# Reading a predicted interface: a minibinder against the tail fiber assembly protein of Pantoea

The target is the tail fiber assembly protein from Pantoea.

Target sequence: MENKYYYAPSTGGFYQSSIHVSIPVDALEITQEDYLYLLEGQTLGSEIVSGNDGWPVLAAPEKPSRPELVATADAEKLRLLSVAALKIAPLQDAADFDEQTEEEGAALKAWRTYRIDVNRVDTSTAPDIEWPIIPA

Starting minibinder: MSRAERIKEAVKELLEIYRKEEPDFKKLQEEILERVREIYADGDIDKETLRAALEFRNIFGGEDKEFGEDLYKIFQ

Nothing here was tested at the bench: the structures and the effects on binding are all computed by a model.

## 1. R19→E with L54→N

What happens when R19, on the binder's helix 1, becomes glutamate while L54, on helix 3, becomes asparagine?

Prediction: this double mutant scores below the starting design, which stays the running best. R19 had hydrogen-bonded to the backbone of the target's S18 and I19 and packed against both, while L54 lay against Q42 and T43. The model finds no trustworthy placement for the mutant. One change reverses a charge and the other swaps a greasy side chain for a polar one, so either could plausibly hurt; the pair doesn't show which does.

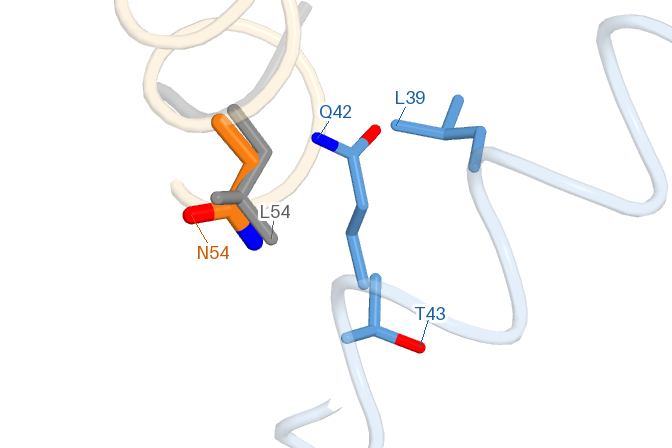
L54→N laid onto the earlier design's pose, with the old side chain in gray, the new one in orange and the target's L39, Q42 and T43 in blue. Here and below, any dashes link polar atoms that lie close in one sampled model; the discussion ignores those that don't recur across predictions.

## 2. R51→F

R51 sits mid-helix 3. What if it becomes phenylalanine?

Prediction: the change is computed to be unfavorable, and the running best is unchanged. R51 forms a salt bridge with the target's E40 and packs on L39 and T43. With F51 the model is no longer sure how the two proteins meet. Phenylalanine has no charge to offer E40, which is a likely reason.

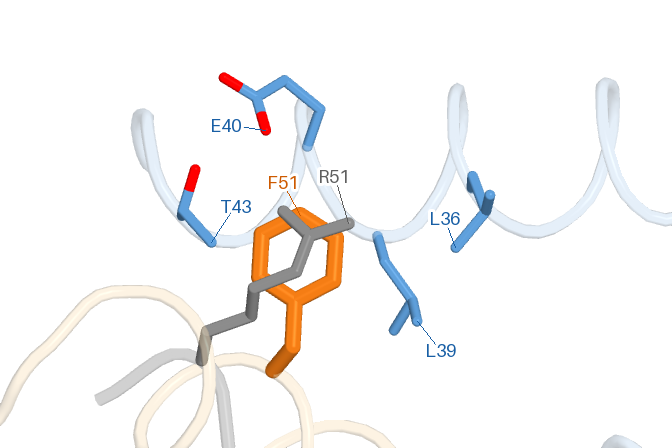
R51→F, with the target's L36, L39, E40 and T43.

## 3. E55→Q with R57→I

Two more helix 3 positions change together: E55 to glutamine and R57 to isoleucine. How does the mutant fare?

Prediction: it is inferior by the score, so neither change is kept. E55 had packed on the target's L39, and R57 had only grazed Q42. No reliable pose emerges for the mutant. Both changes remove a charge, but with so little contact at R57 and two changes at once, the cause stays open.

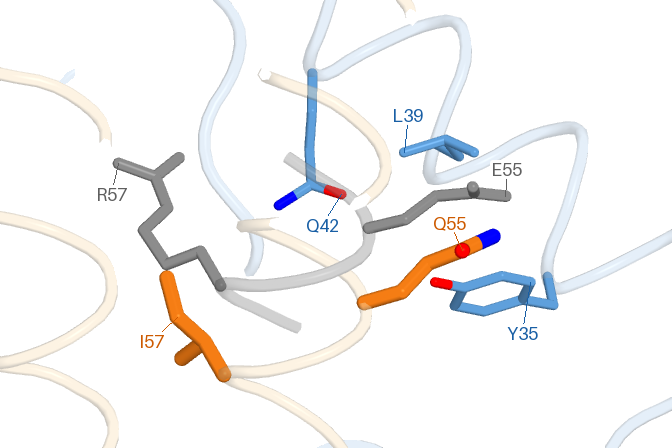
E55→Q and R57→I laid onto the earlier design's pose, with the target's Y35, L39 and Q42.

## 4. R19→K with N58→D

Here R19 becomes lysine, keeping its positive charge, and N58, toward the end of helix 3, becomes aspartate. Is the pair tolerated?

Prediction: the mutant scores below the running best, which carries on as before. N58 had packed on the target's F14 and Y35 and hydrogen-bonded to Y35 and Q42; R19 had held the backbone of S18 and I19. Neither set of contacts can be confirmed in the mutant. Aspartate puts a negative charge where a neutral side chain had been, a possible cause, though the lysine can't be cleared.

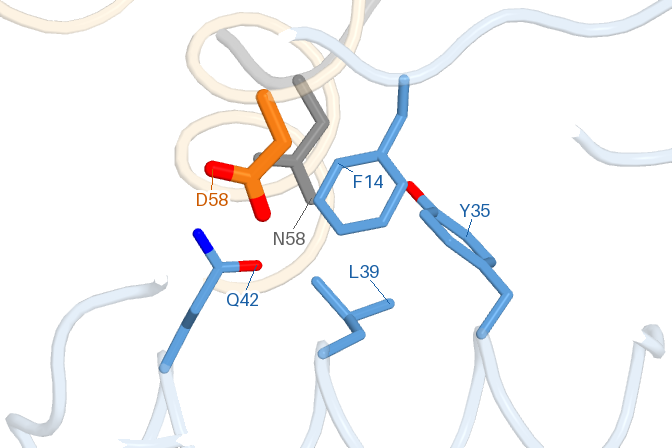
N58→D laid onto the earlier design's pose, with the target's F14, Y35, L39 and Q42.

## 5. K47→R

K47 lies near the start of helix 3. Does arginine serve as well there?

Prediction: it scores level with the running best, and K47 is retained. The salt bridge to the target's E40 survives, R47 adds a hydrogen bond to T43, and I59 now also packs on H20. Since both side chains are positively charged, a similar result is reasonable; the extra contacts bring no computed gain.

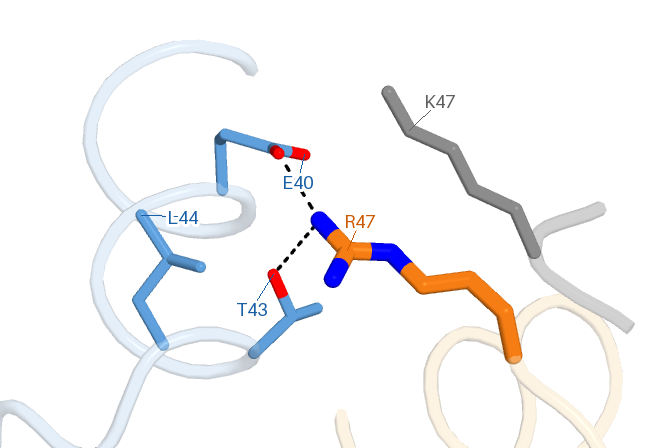
K47→R, with the target's E40, T43 and L44.

## 6. L54→I with I59→W

Two helix 3 residues change: L54 to isoleucine, and I59, at the helix's far end, to tryptophan. What does the model make of them?

Prediction: the mutant is superior by the score and becomes the running best. I54 keeps its contacts with the target's Q42 and T43 and adds L39. W59 packs on H20 as well as I19, while its backbone still hydrogen-bonds to H20. Two backbone-to-backbone hydrogen bonds also appear, N58 with F14 and G62 with T11, though N58 gives up its bond to Y35. Tryptophan's larger surface probably accounts for the added packing at H20, but the gain belongs to the pair.

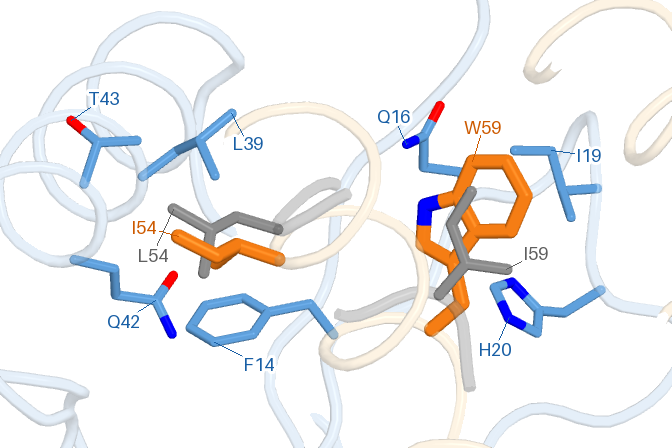
I59→W and L54→I, with the target's F14, Q16, I19, H20, L39, Q42 and T43.

## 7. F56→L

F56 is on helix 3 but has no steady contact with the target. Can replacing it with leucine matter?

Prediction: yes; the mutant scores far above the running best and takes its place. L56 doesn't touch the target either. The one listed gain is elsewhere, a hydrogen bond from W59 to the target's Y35. That seems small beside so large an effect, so the contacts don't really explain it.

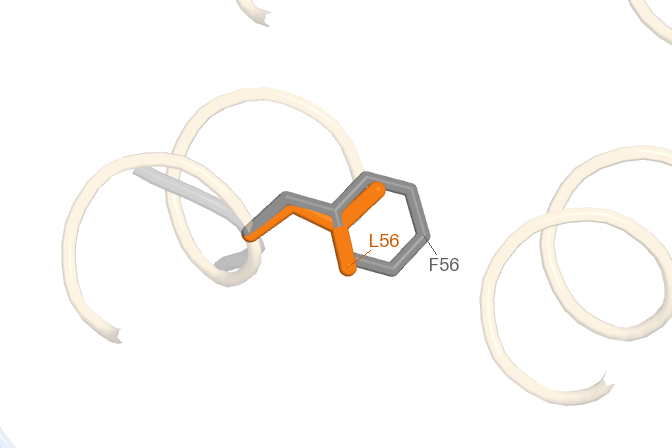
F56→L, with no target residue close enough to be drawn.

## 8. W59→T with I74→F

Now W59 becomes threonine, and I74, on helix 4 and away from the target, becomes phenylalanine. What follows?

Prediction: the mutant scores far below the running best, and both changes are dropped. T59 still packs on the target's I19 and keeps the backbone hydrogen bond to H20, but the packing on H20 and the bond to Y35 are gone. The pose shifts: K12 leaves I19, R19 leaves V21, and E55 loses its hydrogen bond to Y35, while N58 gains one there. Threonine is much smaller than tryptophan, which may explain the lost packing, though I74→F could contribute to the result.

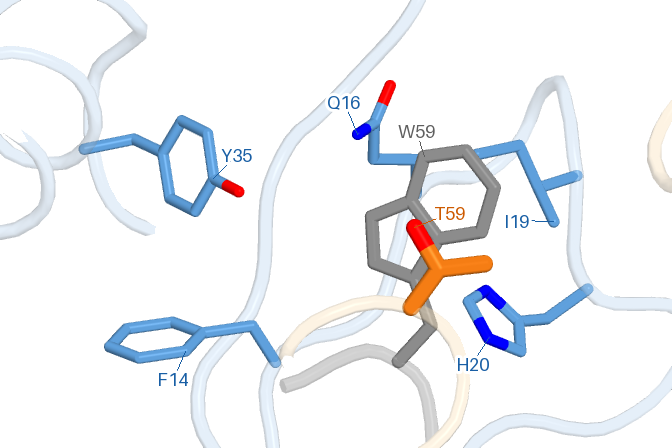
W59→T, with the target's F14, Q16, I19, H20 and Y35.

## 9. E55→L

In the running best, what if E55 alone becomes leucine?

Prediction: the change is computed to be highly unfavorable, and E55 stays. This glutamate hydrogen-bonds to the target's Y35 and packs on Y35 and L39. The model can't place the leucine mutant with confidence. Leucine could still offer a greasy surface, but its side chain can't hydrogen-bond, and that loss is a likely factor.

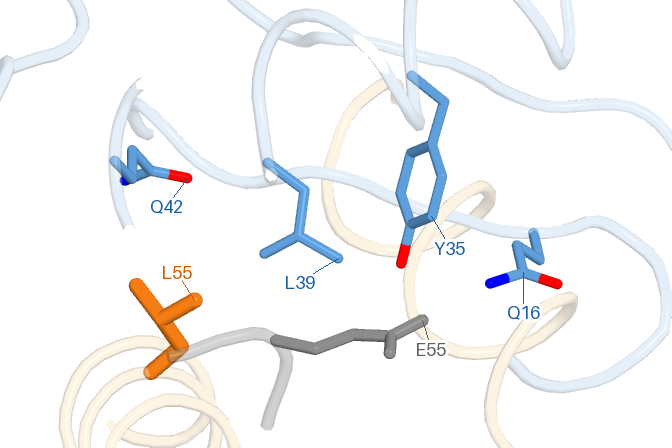
E55→L laid onto the earlier design's pose, with the target's Q16, Y35, L39 and Q42.

## 10. R51→V with E55→M

What if two charged helix 3 residues both turn hydrophobic, R51 to valine and E55 to methionine?

Prediction: the mutant is far inferior by the score, leaving the running best in place. R51 had its salt bridge with the target's E40 and its packing on L39; E55 had its contacts with Y35 and L39. None can be read with confidence now. Valine can't form the salt bridge, which probably hurts, but the two changes aren't separated.

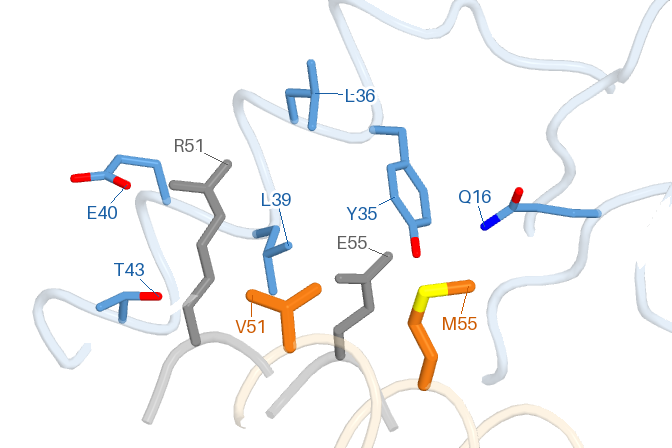
R51→V and E55→M laid onto the earlier design's pose, with the target's Q16, Y35, L36, L39, E40 and T43.

## 11. R51→N with W59→Q

Does a pair of neutral, polar side chains work, asparagine at 51 and glutamine at 59?

Prediction: it scores far below the running best, which remains. At stake were R51's salt bridge with the target's E40 and W59's packing on I19 and H20, along with its hydrogen bonds to H20 and Y35. The mutant has no dependable pose. Asparagine lacks arginine's charge and glutamine lacks tryptophan's aromatic surface; either loss could matter.

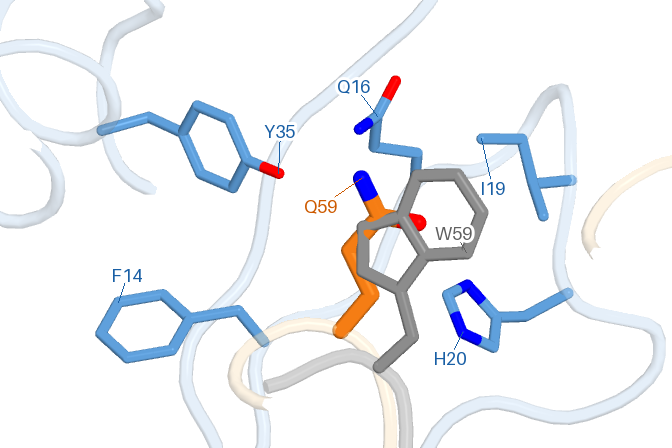
W59→Q laid onto the earlier design's pose, with the target's F14, Q16, I19, H20 and Y35.

## 12. R51→H

Can histidine stand in for R51 by itself?

Prediction: the change is computed to be strongly unfavorable, so R51 stays. H51 does reach the target, hydrogen-bonding to E40 and T43 and packing on T43, but the salt bridge with E40 and the packing on L39 disappear. Elsewhere, R19 packs on I19, L50 on T43, and N58 bonds to Y35, while K12 leaves I19, Y18 leaves V21 and E55 loses its bond to Y35. Histidine is mostly uncharged near neutral pH, so it is probably a weaker partner for E40.

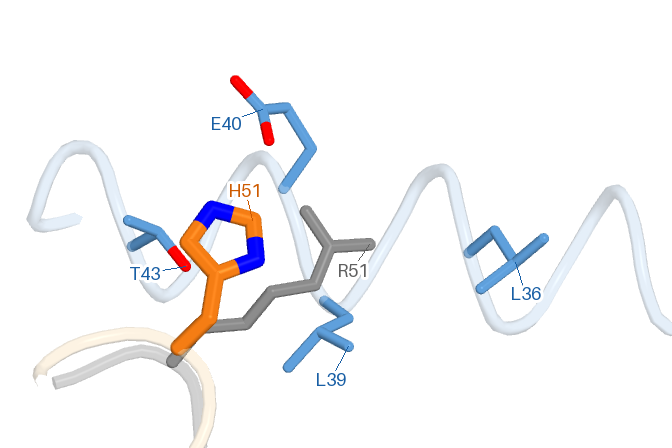
R51→H, with the target's L36, L39, E40 and T43.

## 13. E55→I with N58→M

What if E55 becomes isoleucine and N58 methionine, both more hydrophobic?

Prediction: this mutant is far inferior by the score and isn't carried forward. E55 had bonded to the target's Y35; N58 had hydrogen-bonded to Q42, packed on F14 and joined its backbone to F14's. No firm placement remains. The new side chains are poorly suited to replacing the lost polar contacts, a plausible reason that doesn't tell the two apart.

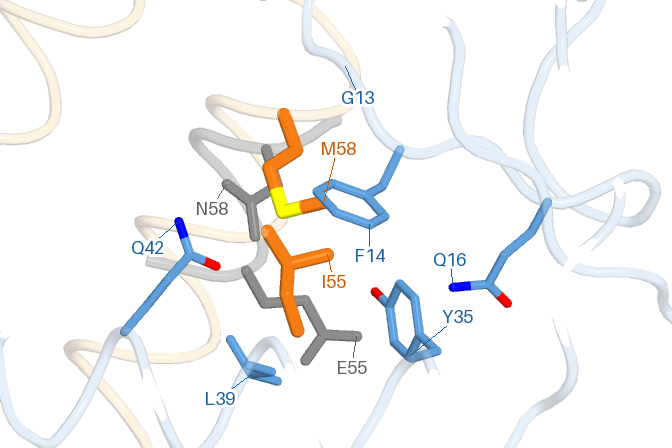
N58→M and E55→I laid onto the earlier design's pose, with the target's G13, F14, Q16, Y35, L39 and Q42.

## 14. L15→F with I54→K

L15, on helix 1, becomes phenylalanine, and I54 becomes lysine. How does the pair score?

Prediction: above the running best, which it replaces. L15 had only grazed the target's I19; F15 packs on I19 and H20. K54 gives up packing on L39 and T43 but stays against Q42 and hydrogen-bonds to its backbone. K47 and L50 now pack on T43 too. Phenylalanine's larger aromatic surface likely helps it reach H20, but the improvement is shared by both changes.

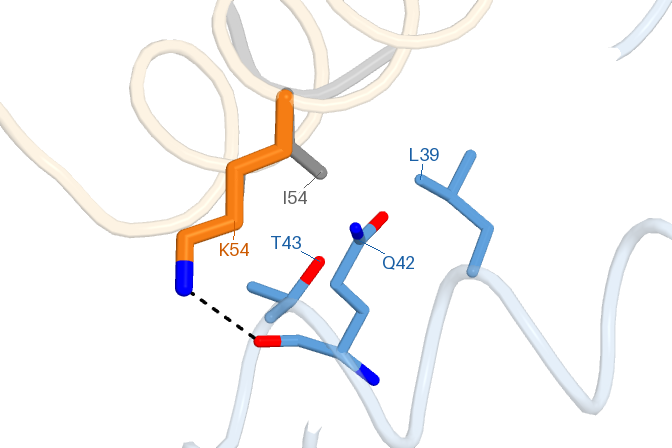
I54→K, with the target's L39, Q42 and T43.

## 15. F15→W

If phenylalanine is accepted at 15, what about the larger tryptophan?

Prediction: it scores far below the running best, and F15 stays. F15 packs on the target's I19 and H20; with W15, the model loses its confidence in the pose. Both side chains are aromatic, so tryptophan's extra bulk is one possible reason.

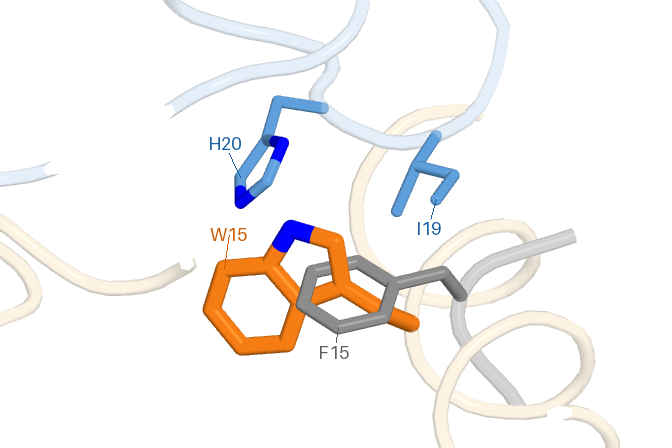
F15→W laid onto the earlier design's pose, with the target's I19 and H20.

## 16. E55→K with N58→K

What do two lysines do, one at E55 and one at N58?

Prediction: the pair is computed to be very unfavorable, and the running best holds. It puts at risk E55's hydrogen bond and packing at the target's Y35, and N58's contacts with F14 and Q42. None is confidently retained. Two added positive charges, one replacing a negative one, may suit this site poorly, but neither lysine is tested alone.

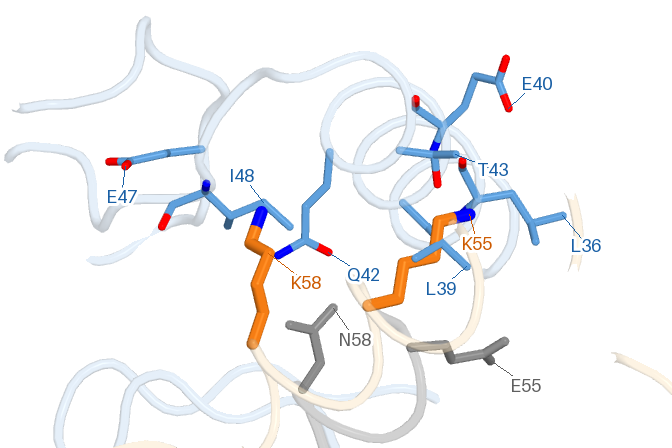
N58→K and E55→K laid onto the earlier design's pose, with the target's L36, L39, E40, Q42, T43, E47 and I48.

## 17. L50→T with W59→Y

L50 becomes threonine, and W59 becomes another aromatic residue, tyrosine. Does this hold up?

Prediction: the mutant is far inferior by the score, so L50 and W59 remain. L50 had packed on the target's T43, and W59 on I19 and H20, with hydrogen bonds to H20 and Y35. The model offers no pose to rely on. Both replacements are smaller, so lost packing may be to blame, at one position or both.

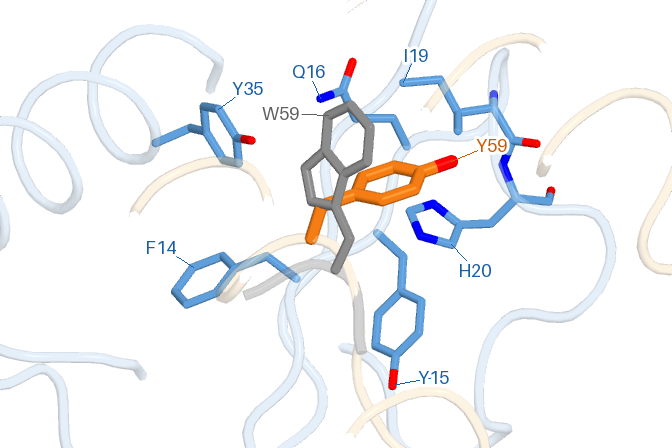
W59→Y laid onto the earlier design's pose, with the target's F14, Y15, Q16, I19, H20 and Y35.

## 18. R19→K with W59→V

R19 becomes lysine again, this time alongside W59 to valine. What is the result?

Prediction: it scores far below the running best, and neither change is kept. R19 had hydrogen-bonded to the backbone of the target's S18 and I19 and packed on V21; W59 had covered I19 and H20. Their new contacts can't be trusted. Valine is small and not aromatic, a likely handicap, but lysine may share the blame.

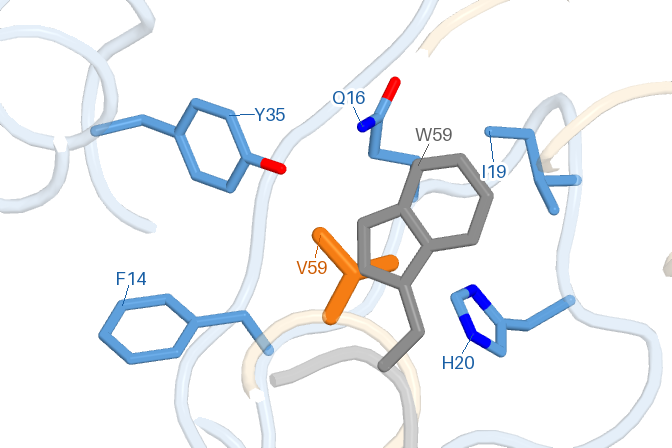
W59→V laid onto the earlier design's pose, with the target's F14, Q16, I19, H20 and Y35.

## 19. E55→L with K54→H

Finally, E55 becomes leucine and its neighbor K54 becomes histidine. Where does this mutant land?

Prediction: far below the running best, which is unchanged. K54 had hydrogen-bonded to the backbone of the target's Q42, and E55 to Y35; the mutant's pose is too uncertain to show either. E55→L was already strongly unfavorable alone in an earlier background, so it may account for much of this, and little can be learned about histidine.

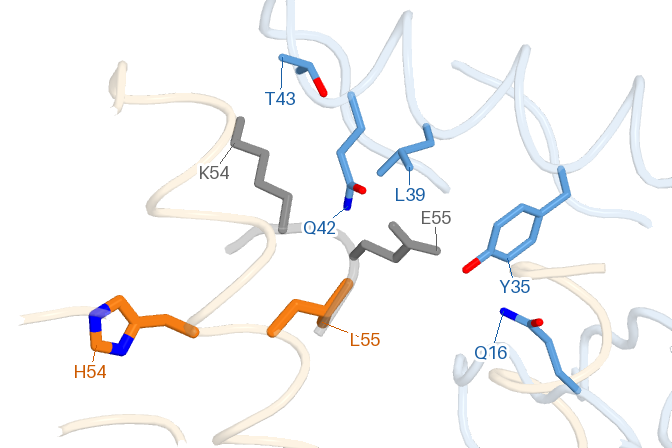
K54→H and E55→L laid onto the earlier design's pose, with the target's Q16, Y35, L39, Q42 and T43.

## What does this target want from a binder?

The overall best is the mutant from trial 14. It differs from the start by L15→F, L54→K, F56→L and I59→W, and scores far above it.

Final design: MSRAERIKEAVKELFEIYRKEEPDFKKLQEEILERVREIYADGDIDKETLRAAKELRNWFGGEDKEFGEDLYKIFQ

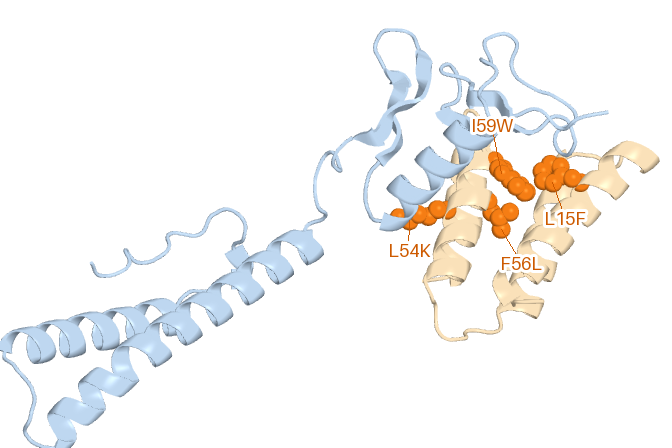
The whole final complex, with the target in pale blue, the binder in pale orange and the side chains that differ from the start as orange spheres.

The clearest preference is at 51, facing the target's E40. The predictions favor arginine: phenylalanine and histidine each lose on their own, and valine and asparagine lose in pairs. At 47, also facing E40, lysine and arginine score alike, so a positive charge seems to be what counts.

At 55, beside Y35 and L39, keep glutamate. Leucine fails alone, and glutamine, methionine, isoleucine and lysine all fail in company. N58, near F14 and Q42, also looks worth keeping, though aspartate, methionine and lysine were tried only in pairs.

Around I19 and H20, the predictions favor broad aromatic surface, within limits. Tryptophan at 59 arrived in a winning pair, and threonine, glutamine, tyrosine and valine all lost, each beside another change. Phenylalanine at 15 also came in a winning pair, while tryptophan there fails alone.

Evidence is thinner elsewhere. R19, which holds the backbone of S18 and I19, is best left as arginine, since lysine and glutamate appear only in losing pairs. Position 54, near Q42, accepts isoleucine or lysine in winning pairs. L50 is a reasonable hydrophobic partner for T43, tested only once and in a pair. Leucine at 56 helps greatly without touching the target, a reminder that contacts alone don't account for every prediction.